Designing an antibody Fv against a Rhodococcus heme-binding protein

The target is a heme-binding protein from Rhodococcus: MTLTATRAQLALDLARRHAATFDAAVAVSVVDDAGNLMCCSRTDGAASELLESATRTALGAARRMSGTPDGRGVEPAPGVTVDCGVVPAWTPHPADKPGAVGVLAVATSVSGAGPRIVETVIDEIRRFDERHRHNIS

The starting Fv, with VH and VL each numbered sequentially, is: VH: EVQLVQSGAEVKKPGESLKISCKGSGYTFTLYTIGWVRQMPGKGLEWMGLIFAYDDYTEYSPSFQGQVTISADKSITTAYLQWSSLKASDTAMYYCAREDVLRPGRDLSWGQGTLVTVSS VL: DIVMTQTPLSSPVTLGQPASISCRSSQSLVFSSGINGLSWLQQRPGQPPRLLIYEASNLASGVPDRFSGSGAGTDFTLKISRVEAEDVGVYYCMQNRQEPVTFGGGTKVEIK

Folding the sequences together gives this model.
Amino acid sequence: MTLTATRAQLALDLARRHAATFDAAVAVSVVDDAGNLMCCSRTDGAASELLESATRTALGAARRMSGTPDGRGVEPAPGVTVDCGVVPAWTPHPADKPGAVGVLAVATSVSGAGPRIVETVIDEIRRFDERHRHNIS
Amino acid sequence: EVQLVQSGAEVKKPGESLKISCKGSGYTFTLYTIGWVRQMPGKGLEWMGLIFAYDDYTEYSPSFQGQVTISADKSITTAYLQWSSLKASDTAMYYCAREDVLRPGRDLSWGQGTLVTVSS
Amino acid sequence: DIVMTQTPLSSPVTLGQPASISCRSSQSLVFSSGINGLSWLQQRPGQPPRLLIYEASNLASGVPDRFSGSGAGTDFTLKISRVEAEDVGVYYCMQNRQEPVTFGGGTKVEIK
Repeated sequence: MTLTATRAQLALDLARRHAATFDAAVAVSVVDDAGNLMCCSRTDGAASELLESATRTALGAARRMSGTPDGRGVEPAPGVTVDCGVVPAWTPHPADKPGAVGVLAVATSVSGAGPRIVETVIDEIRRFDERHRHNIS
Repeated sequence: EVQLVQSGAEVKKPGESLKISCKGSGYTFTLYTIGWVRQMPGKGLEWMGLIFAYDDYTEYSPSFQGQVTISADKSITTAYLQWSSLKASDTAMYYCAREDVLRPGRDLSWGQGTLVTVSS
Repeated sequence: DIVMTQTPLSSPVTLGQPASISCRSSQSLVFSSGINGLSWLQQRPGQPPRLLIYEASNLASGVPDRFSGSGAGTDFTLKISRVEAEDVGVYYCMQNRQEPVTFGGGTKVEIK
């Protein structure tokens, strides 16, 4: 299974929606499991350096998933955090652990917002997949 | 702030077509599902189906598959429920409901309903 | 399809007394996150449905705390601690765990 452009964009759009609930300016990047950038954006008020940080971190996380050496990542500026979550593959069987098809990364200077945004988006995608009616039999 | 405004009551004859609407405002239309619910006179609630306007994904209850069409126009944040040929048994109140993909059920909002009367 | 069985069908209560409504699903309503995909709705006479409880036990915004929800998995309960005149109507459980979304048959609460 591979990360589709539609699924990558949905993860990005959900991350931006959640950033608004924290009143947080963020940069968001989504990459596939091969380390290809799928989509990225920043909200109004997010410094352009946040986008570079999110993208670099997402690429590094994707390389670690594939076993490719990526070296040591660049640390973000003081007061900035970058948080990553694994974008799950759709799985037809509830008992199966979903594979990873990509990485969502969120960079922000708002304390505590990044981990909550990432976790929430990944949970939303999983719940949407679990609810989404496709004949799984 | 979130509003779902449905089109007005309809009086129709069997065999006629009908398209009723549900306009959403005050939220990001494409990031929520719009479901349609039928309530026959004096009866309970029946889920007919939904649309996720982000990618036009639709799902129908088996009871309504092939009997109605659900669609959306995201440029005007409006969902539609459509019959090609009404039957007297389609006489009912029809509600649209918005559900948040973030936490199912948390921000469940309902339109005011559209009464459809089908009689000769 | 998940079948939702709701009891009682009718609940006449004396004003100020408690009411309890049961809902049972034919399958577990638990998401992998541990959240239960069950909501309770109120429909007053002549009005659209209104959300009371989401995720089995969370009160929706603006709902009085005399309403409470409990249960998990396949068995759920809505309680009204002290019924008031404005609580007259039909109550539905609704599973939003999987499509097709299904409802219980409804419980009519009325003052006797």

All structures and binding effects described here are computed predictions, and none is an experimental measurement.

Round 1. The substitution is VL F31P, in CDR-L1, where Phe31 rests against target Arg127 and Glu130. With F31P installed, the Fv is predicted to be an inferior binder, and the starting design remains the current lead. The variant cannot be placed reliably on the target, so its contacts are unknown. Proline removes the aromatic face and constrains the backbone, and either change could be responsible.

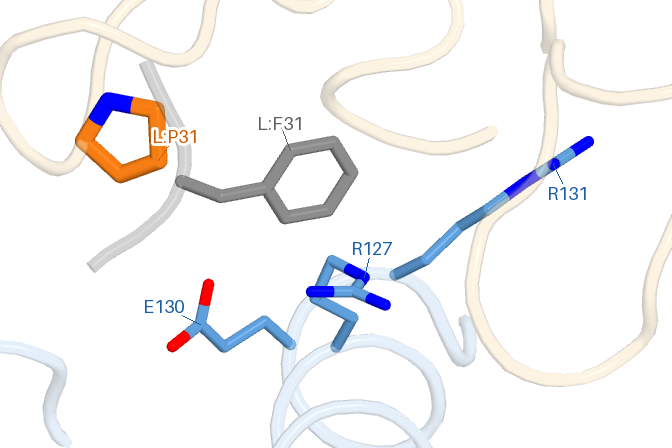
VL F31P is laid onto the earlier design's pose, with the old side chain in gray, the new one in orange, and target Arg127, Glu130 and Arg131 in blue. Only one of the repeated predictions is pictured each time, with dashes for its possible hydrogen bonds; the text counts only contacts that most of the models share.

Round 2. VL F31L replaces the same ring, which lies on target Arg127 and Glu130, with a branched aliphatic group. The binder bearing F31L is expected to underperform the current lead and is set aside. Its binding arrangement is also uncertain. Since leucine is nonpolar too, hydrophobicity alone seems insufficient, and a flat ring may fit better along these long, charged side chains.

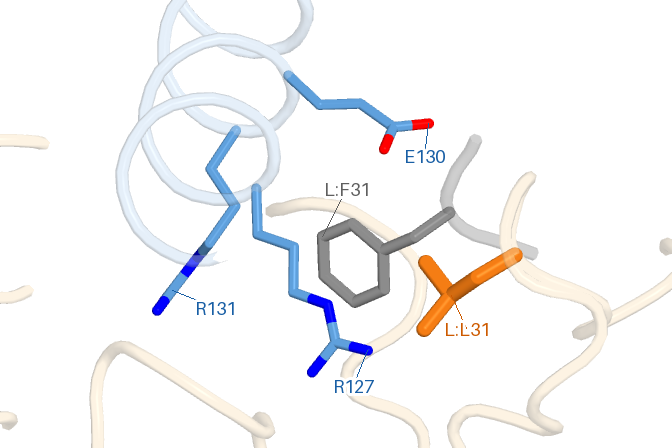
VL F31L is shown with target Arg127, Glu130 and Arg131.

Round 3. VH Y54R alters CDR-H2. Tyr54 contacts target Thr6, Gln9, Leu10 and Asp13, and hydrogen-bonds to Asp13 and the backbone of Gln9 and Leu10. Introducing Y54R decreases predicted affinity, so tyrosine stays. No dependable model of the complex emerges. Arginine could in principle pair with target Asp13, but it probably cannot reproduce the fit of a rigid ring tipped with a hydroxyl.

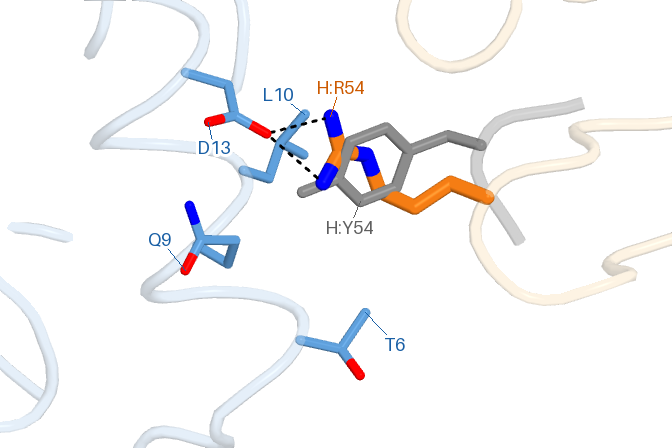
VH Y54R is shown with target Thr6, Gln9, Leu10 and Asp13.

Round 4. VL E99D shortens an acidic side chain in CDR-L3, where Glu99 lies against target Arg131 and forms a salt bridge with it. With E99D installed, the Fv is predicted to be a far superior binder and becomes the current lead. Asp99 keeps the salt bridge, adds a backbone-to-backbone hydrogen bond with Arg131, and hydrogen-bonds to target His132. Elsewhere, VH Leu31 gains contact with target Asp13 and a backbone hydrogen bond to target Arg17. The shorter side chain likely lets the loop approach the helix while preserving the charge pair.

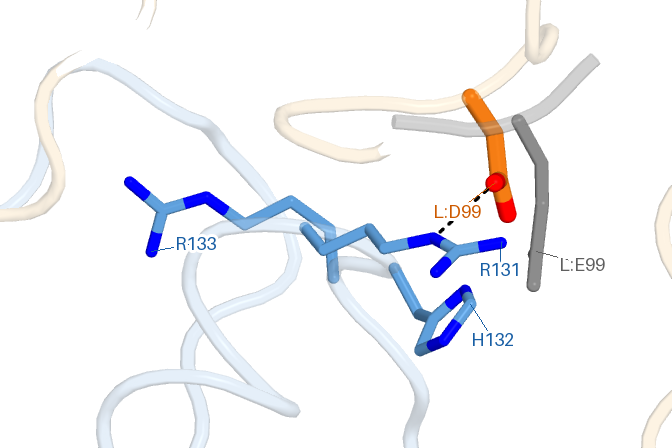
VL E99D is shown with target Arg131, His132 and Arg133.

Round 5. VL D99G removes the carboxylate that engages target Arg131 and His132. The binder bearing D99G is predicted to underperform the current lead, so aspartate is retained. Gly99 only grazes target Arg131 and Asn135, and the new VH Leu31 contacts disappear, although VH Glu59 gains a hydrogen bond to His132. The acidic group, rather than small size alone, appears to be what serves this position.

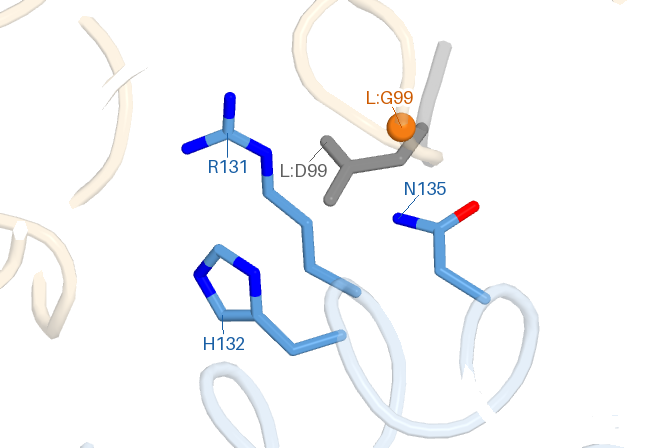
VL D99G is shown with target Arg131, His132 and Asn135.

Round 6. VH F52I changes a CDR-H2 residue whose ring sits against target Leu10 and Phe128. Introducing F52I sharply decreases computed affinity, and the current lead stands. The variant's placement is too uncertain to read contacts from. A plausible explanation is that isoleucine, shorter and branched near the backbone, cannot span this nonpolar patch between two helices.

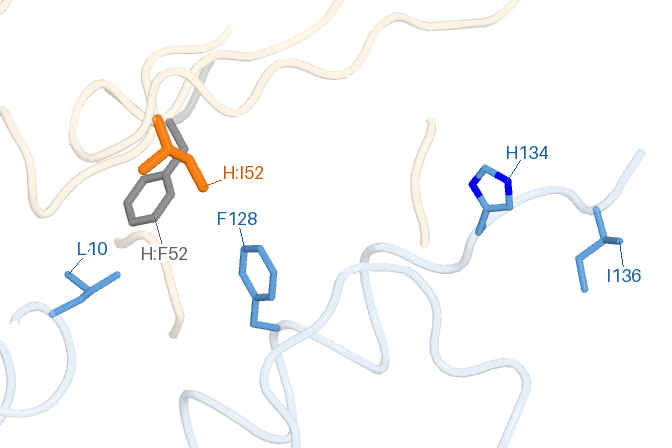
VH F52I is shown with target Leu10, Phe128, His134 and Ile136.

Round 7. VH L102F enlarges a CDR-H3 residue. In the current lead, Leu102 touches target Leu14 and Glu124, and its backbone hydrogen-bonds to target Arg127. With L102F installed, the Fv is expected to be a superior binder, and the substitution is carried forward alongside VL E99D. Phe102 keeps those interactions and also reaches target Leu10 and Phe128. VL Ser33 gains a hydrogen bond to Arg127, while VH Arg103 meets Glu124 but comes close to the like charge of target Arg17. VH Leu31 loses the contacts it gained in round 4. Fuller coverage of the nonpolar patch probably outweighs these costs.

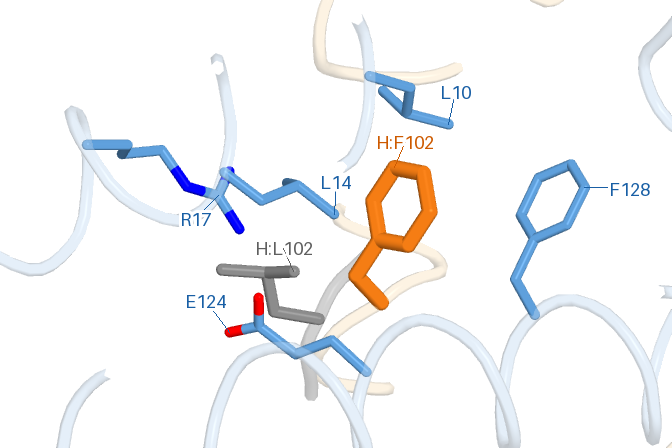
VH L102F is shown with target Leu10, Leu14, Arg17, Glu124 and Phe128.

Round 8. VL L59R puts a charge into CDR-L2, where Leu59 has no persistent contact with the target. The binder bearing L59R is predicted to perform much like the current lead and is not adopted. Arg59 does not engage the target consistently either, which likely explains the tolerance. A new contact between VH Asp55 and target Thr6 brings no evident benefit.

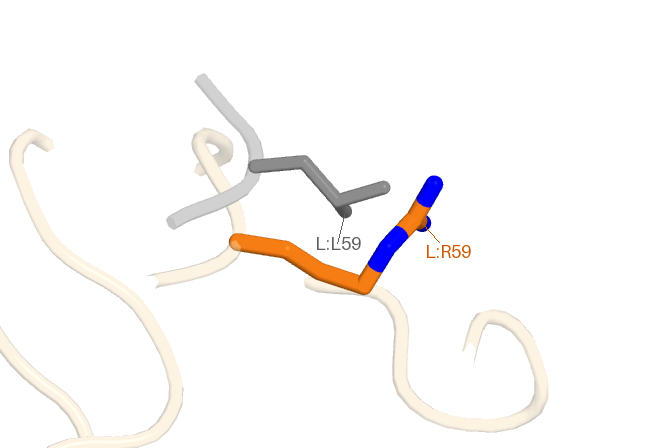
VL L59R is shown with no target residue near enough to draw.

Round 9. VH Y54I replaces the tyrosine that now lies on target Thr6 and Leu10 and hydrogen-bonds to Asp13 and the Leu10 backbone. Introducing Y54I decreases modelled affinity, and the variant is dropped. Ile54 still touches Thr6 and Leu10 but makes no hydrogen bonds. Together with round 3, this suggests that the site rewards packing combined with a well-placed polar group.

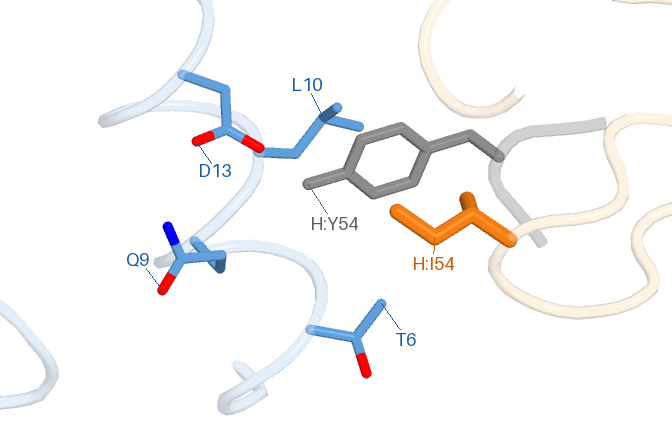
VH Y54I is shown with target Thr6, Gln9, Leu10 and Asp13.

Round 10. VH V101T exchanges a methyl for a hydroxyl in CDR-H3, where Val101 contacts target Phe128 and His132. With V101T installed, the Fv is predicted to be a superior binder and takes over as the current lead. Thr101 sits against target Arg131 and His132, giving up Phe128, and hydrogen-bonds to His132. The gain plausibly comes from offering the histidine a polar partner with almost no change in bulk.

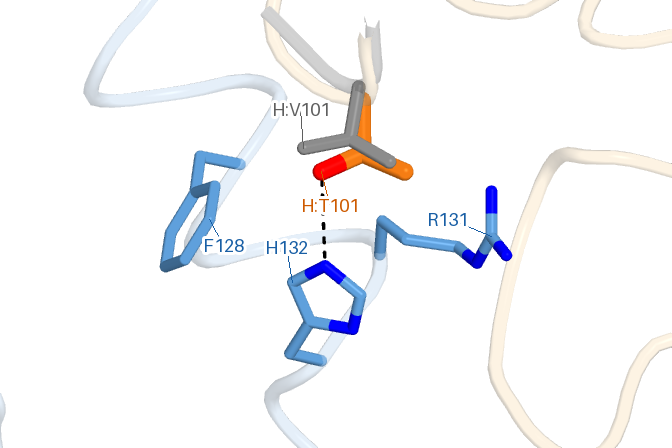
VH V101T is shown with target Phe128, Arg131 and His132.

Round 11. VH L50I moves the branch point of a CDR-H2 side chain that leans on target His132. The binder bearing L50I is expected to perform about as well as the current lead, which keeps its leucine. Ile50 makes only glancing contact with His132. This packing seems to contribute little, perhaps because other binder residues already hold the histidine.

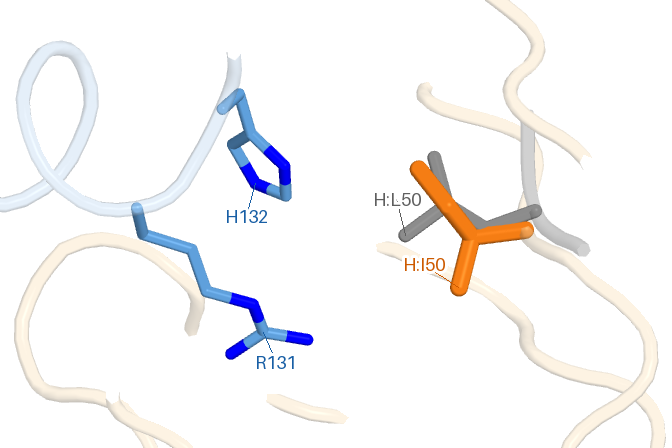
VH L50I is shown with target Arg131 and His132.

Round 12. VH D100L makes a CDR-H3 position nonpolar, replacing the aspartate that forms a salt bridge with target Arg17. Introducing D100L decreases predicted affinity, so the current lead is unchanged. Leu100 lies against Arg17, and VH Tyr32 gains a hydrogen bond to that arginine. VH Arg103 is no longer near Arg17, but it also loses contact with target Glu124. The new interactions apparently do not compensate for the missing charge pair.

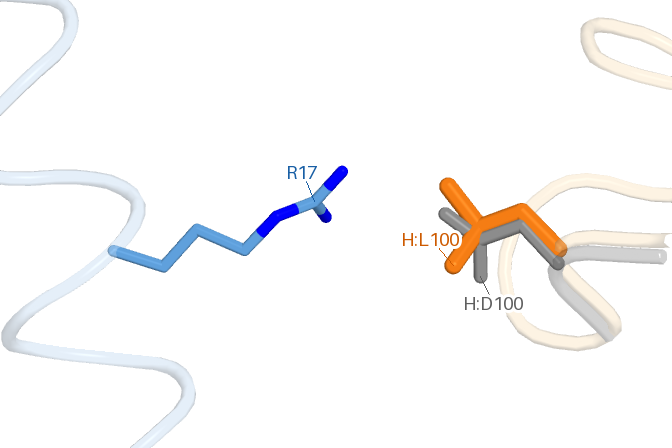
VH D100L is shown with target Arg17.

Round 13. VL R97E reverses a charge in CDR-L3, where Arg97 hydrogen-bonds to the backbone of target Glu130. With R97E installed, the Fv is predicted to be a roughly equivalent binder, and the substitution is not kept. Glu97 loses that bond and merely brushes target Glu130 and Arg131. The bond is probably of little net value, since even the opposite charge is tolerated.

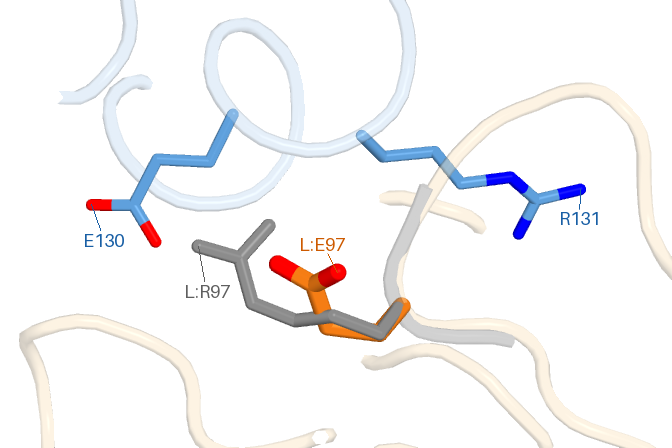
VL R97E is shown with target Glu130 and Arg131.

Round 14. VL F31N puts a small amide in place of the ring that now covers target Arg127, Glu130 and Arg131. The binder bearing F31N is predicted to underperform the current lead and is discarded. Asn31 scarcely reaches Arg127 and Glu130. VL Ser33 and VL Ile35 lose their hold on Arg127, and VH Arg103 leaves target Glu124. In exchange, VL Arg97 packs and forms a salt bridge with Glu130, and VH Leu31 touches target Arg17. As with proline and leucine, losing the broad aromatic surface is the likely cause.

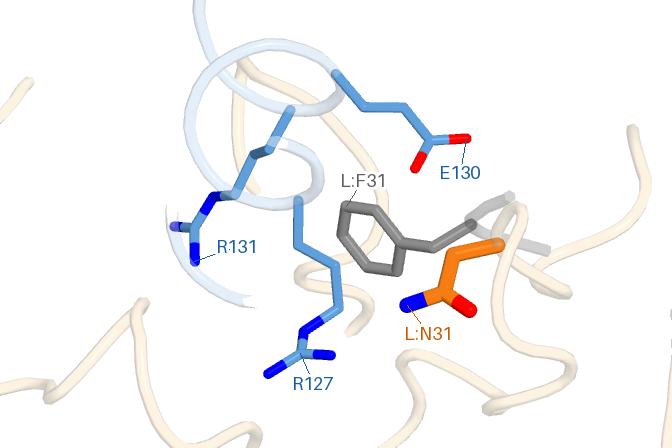
VL F31N is shown with target Arg127, Glu130 and Arg131.

The best design overall carries VL E99D, VH L102F and VH V101T, and is predicted to bind far better than the starting Fv. Its sequence is: VH: EVQLVQSGAEVKKPGESLKISCKGSGYTFTLYTIGWVRQMPGKGLEWMGLIFAYDDYTEYSPSFQGQVTISADKSITTAYLQWSSLKASDTAMYYCAREDTFRPGRDLSWGQGTLVTVSS VL: DIVMTQTPLSSPVTLGQPASISCRSSQSLVFSSGINGLSWLQQRPGQPPRLLIYEASNLASGVPDRFSGSGAGTDFTLKISRVEAEDVGVYYCMQNRQDPVTFGGGTKVEIK

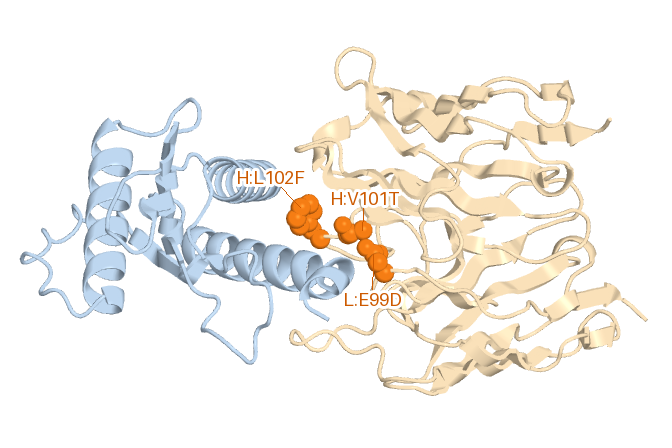
The final complex is shown with the target in pale blue, the binder in pale orange, and the side chains that differ from the start as orange spheres.

Against this target, the predictions favor aromatic side chains at the main packing sites. VH Phe52 and VH Phe102 share the nonpolar patch around target Leu10 and Phe128, VH Tyr54 combines packing with hydrogen bonds along the helix bearing target Asp13, and VL Phe31 lies across target Arg127, Glu130 and Arg131.

Around these rings, the predictions favor short polar partners: aspartate at VL 99 for target Arg131 and His132, threonine at VH 101 for His132, and aspartate at VH 100 for target Arg17. VH Glu99 also pairs with Arg131, though its contribution is untested. VH 50, VL 59 and VL 97 each tolerate the substitution tried, without a clear gain. The changes to avoid, as modelled, are trading the interface rings for non-aromatic side chains and stripping the carboxylate from VL 99 or VH 100.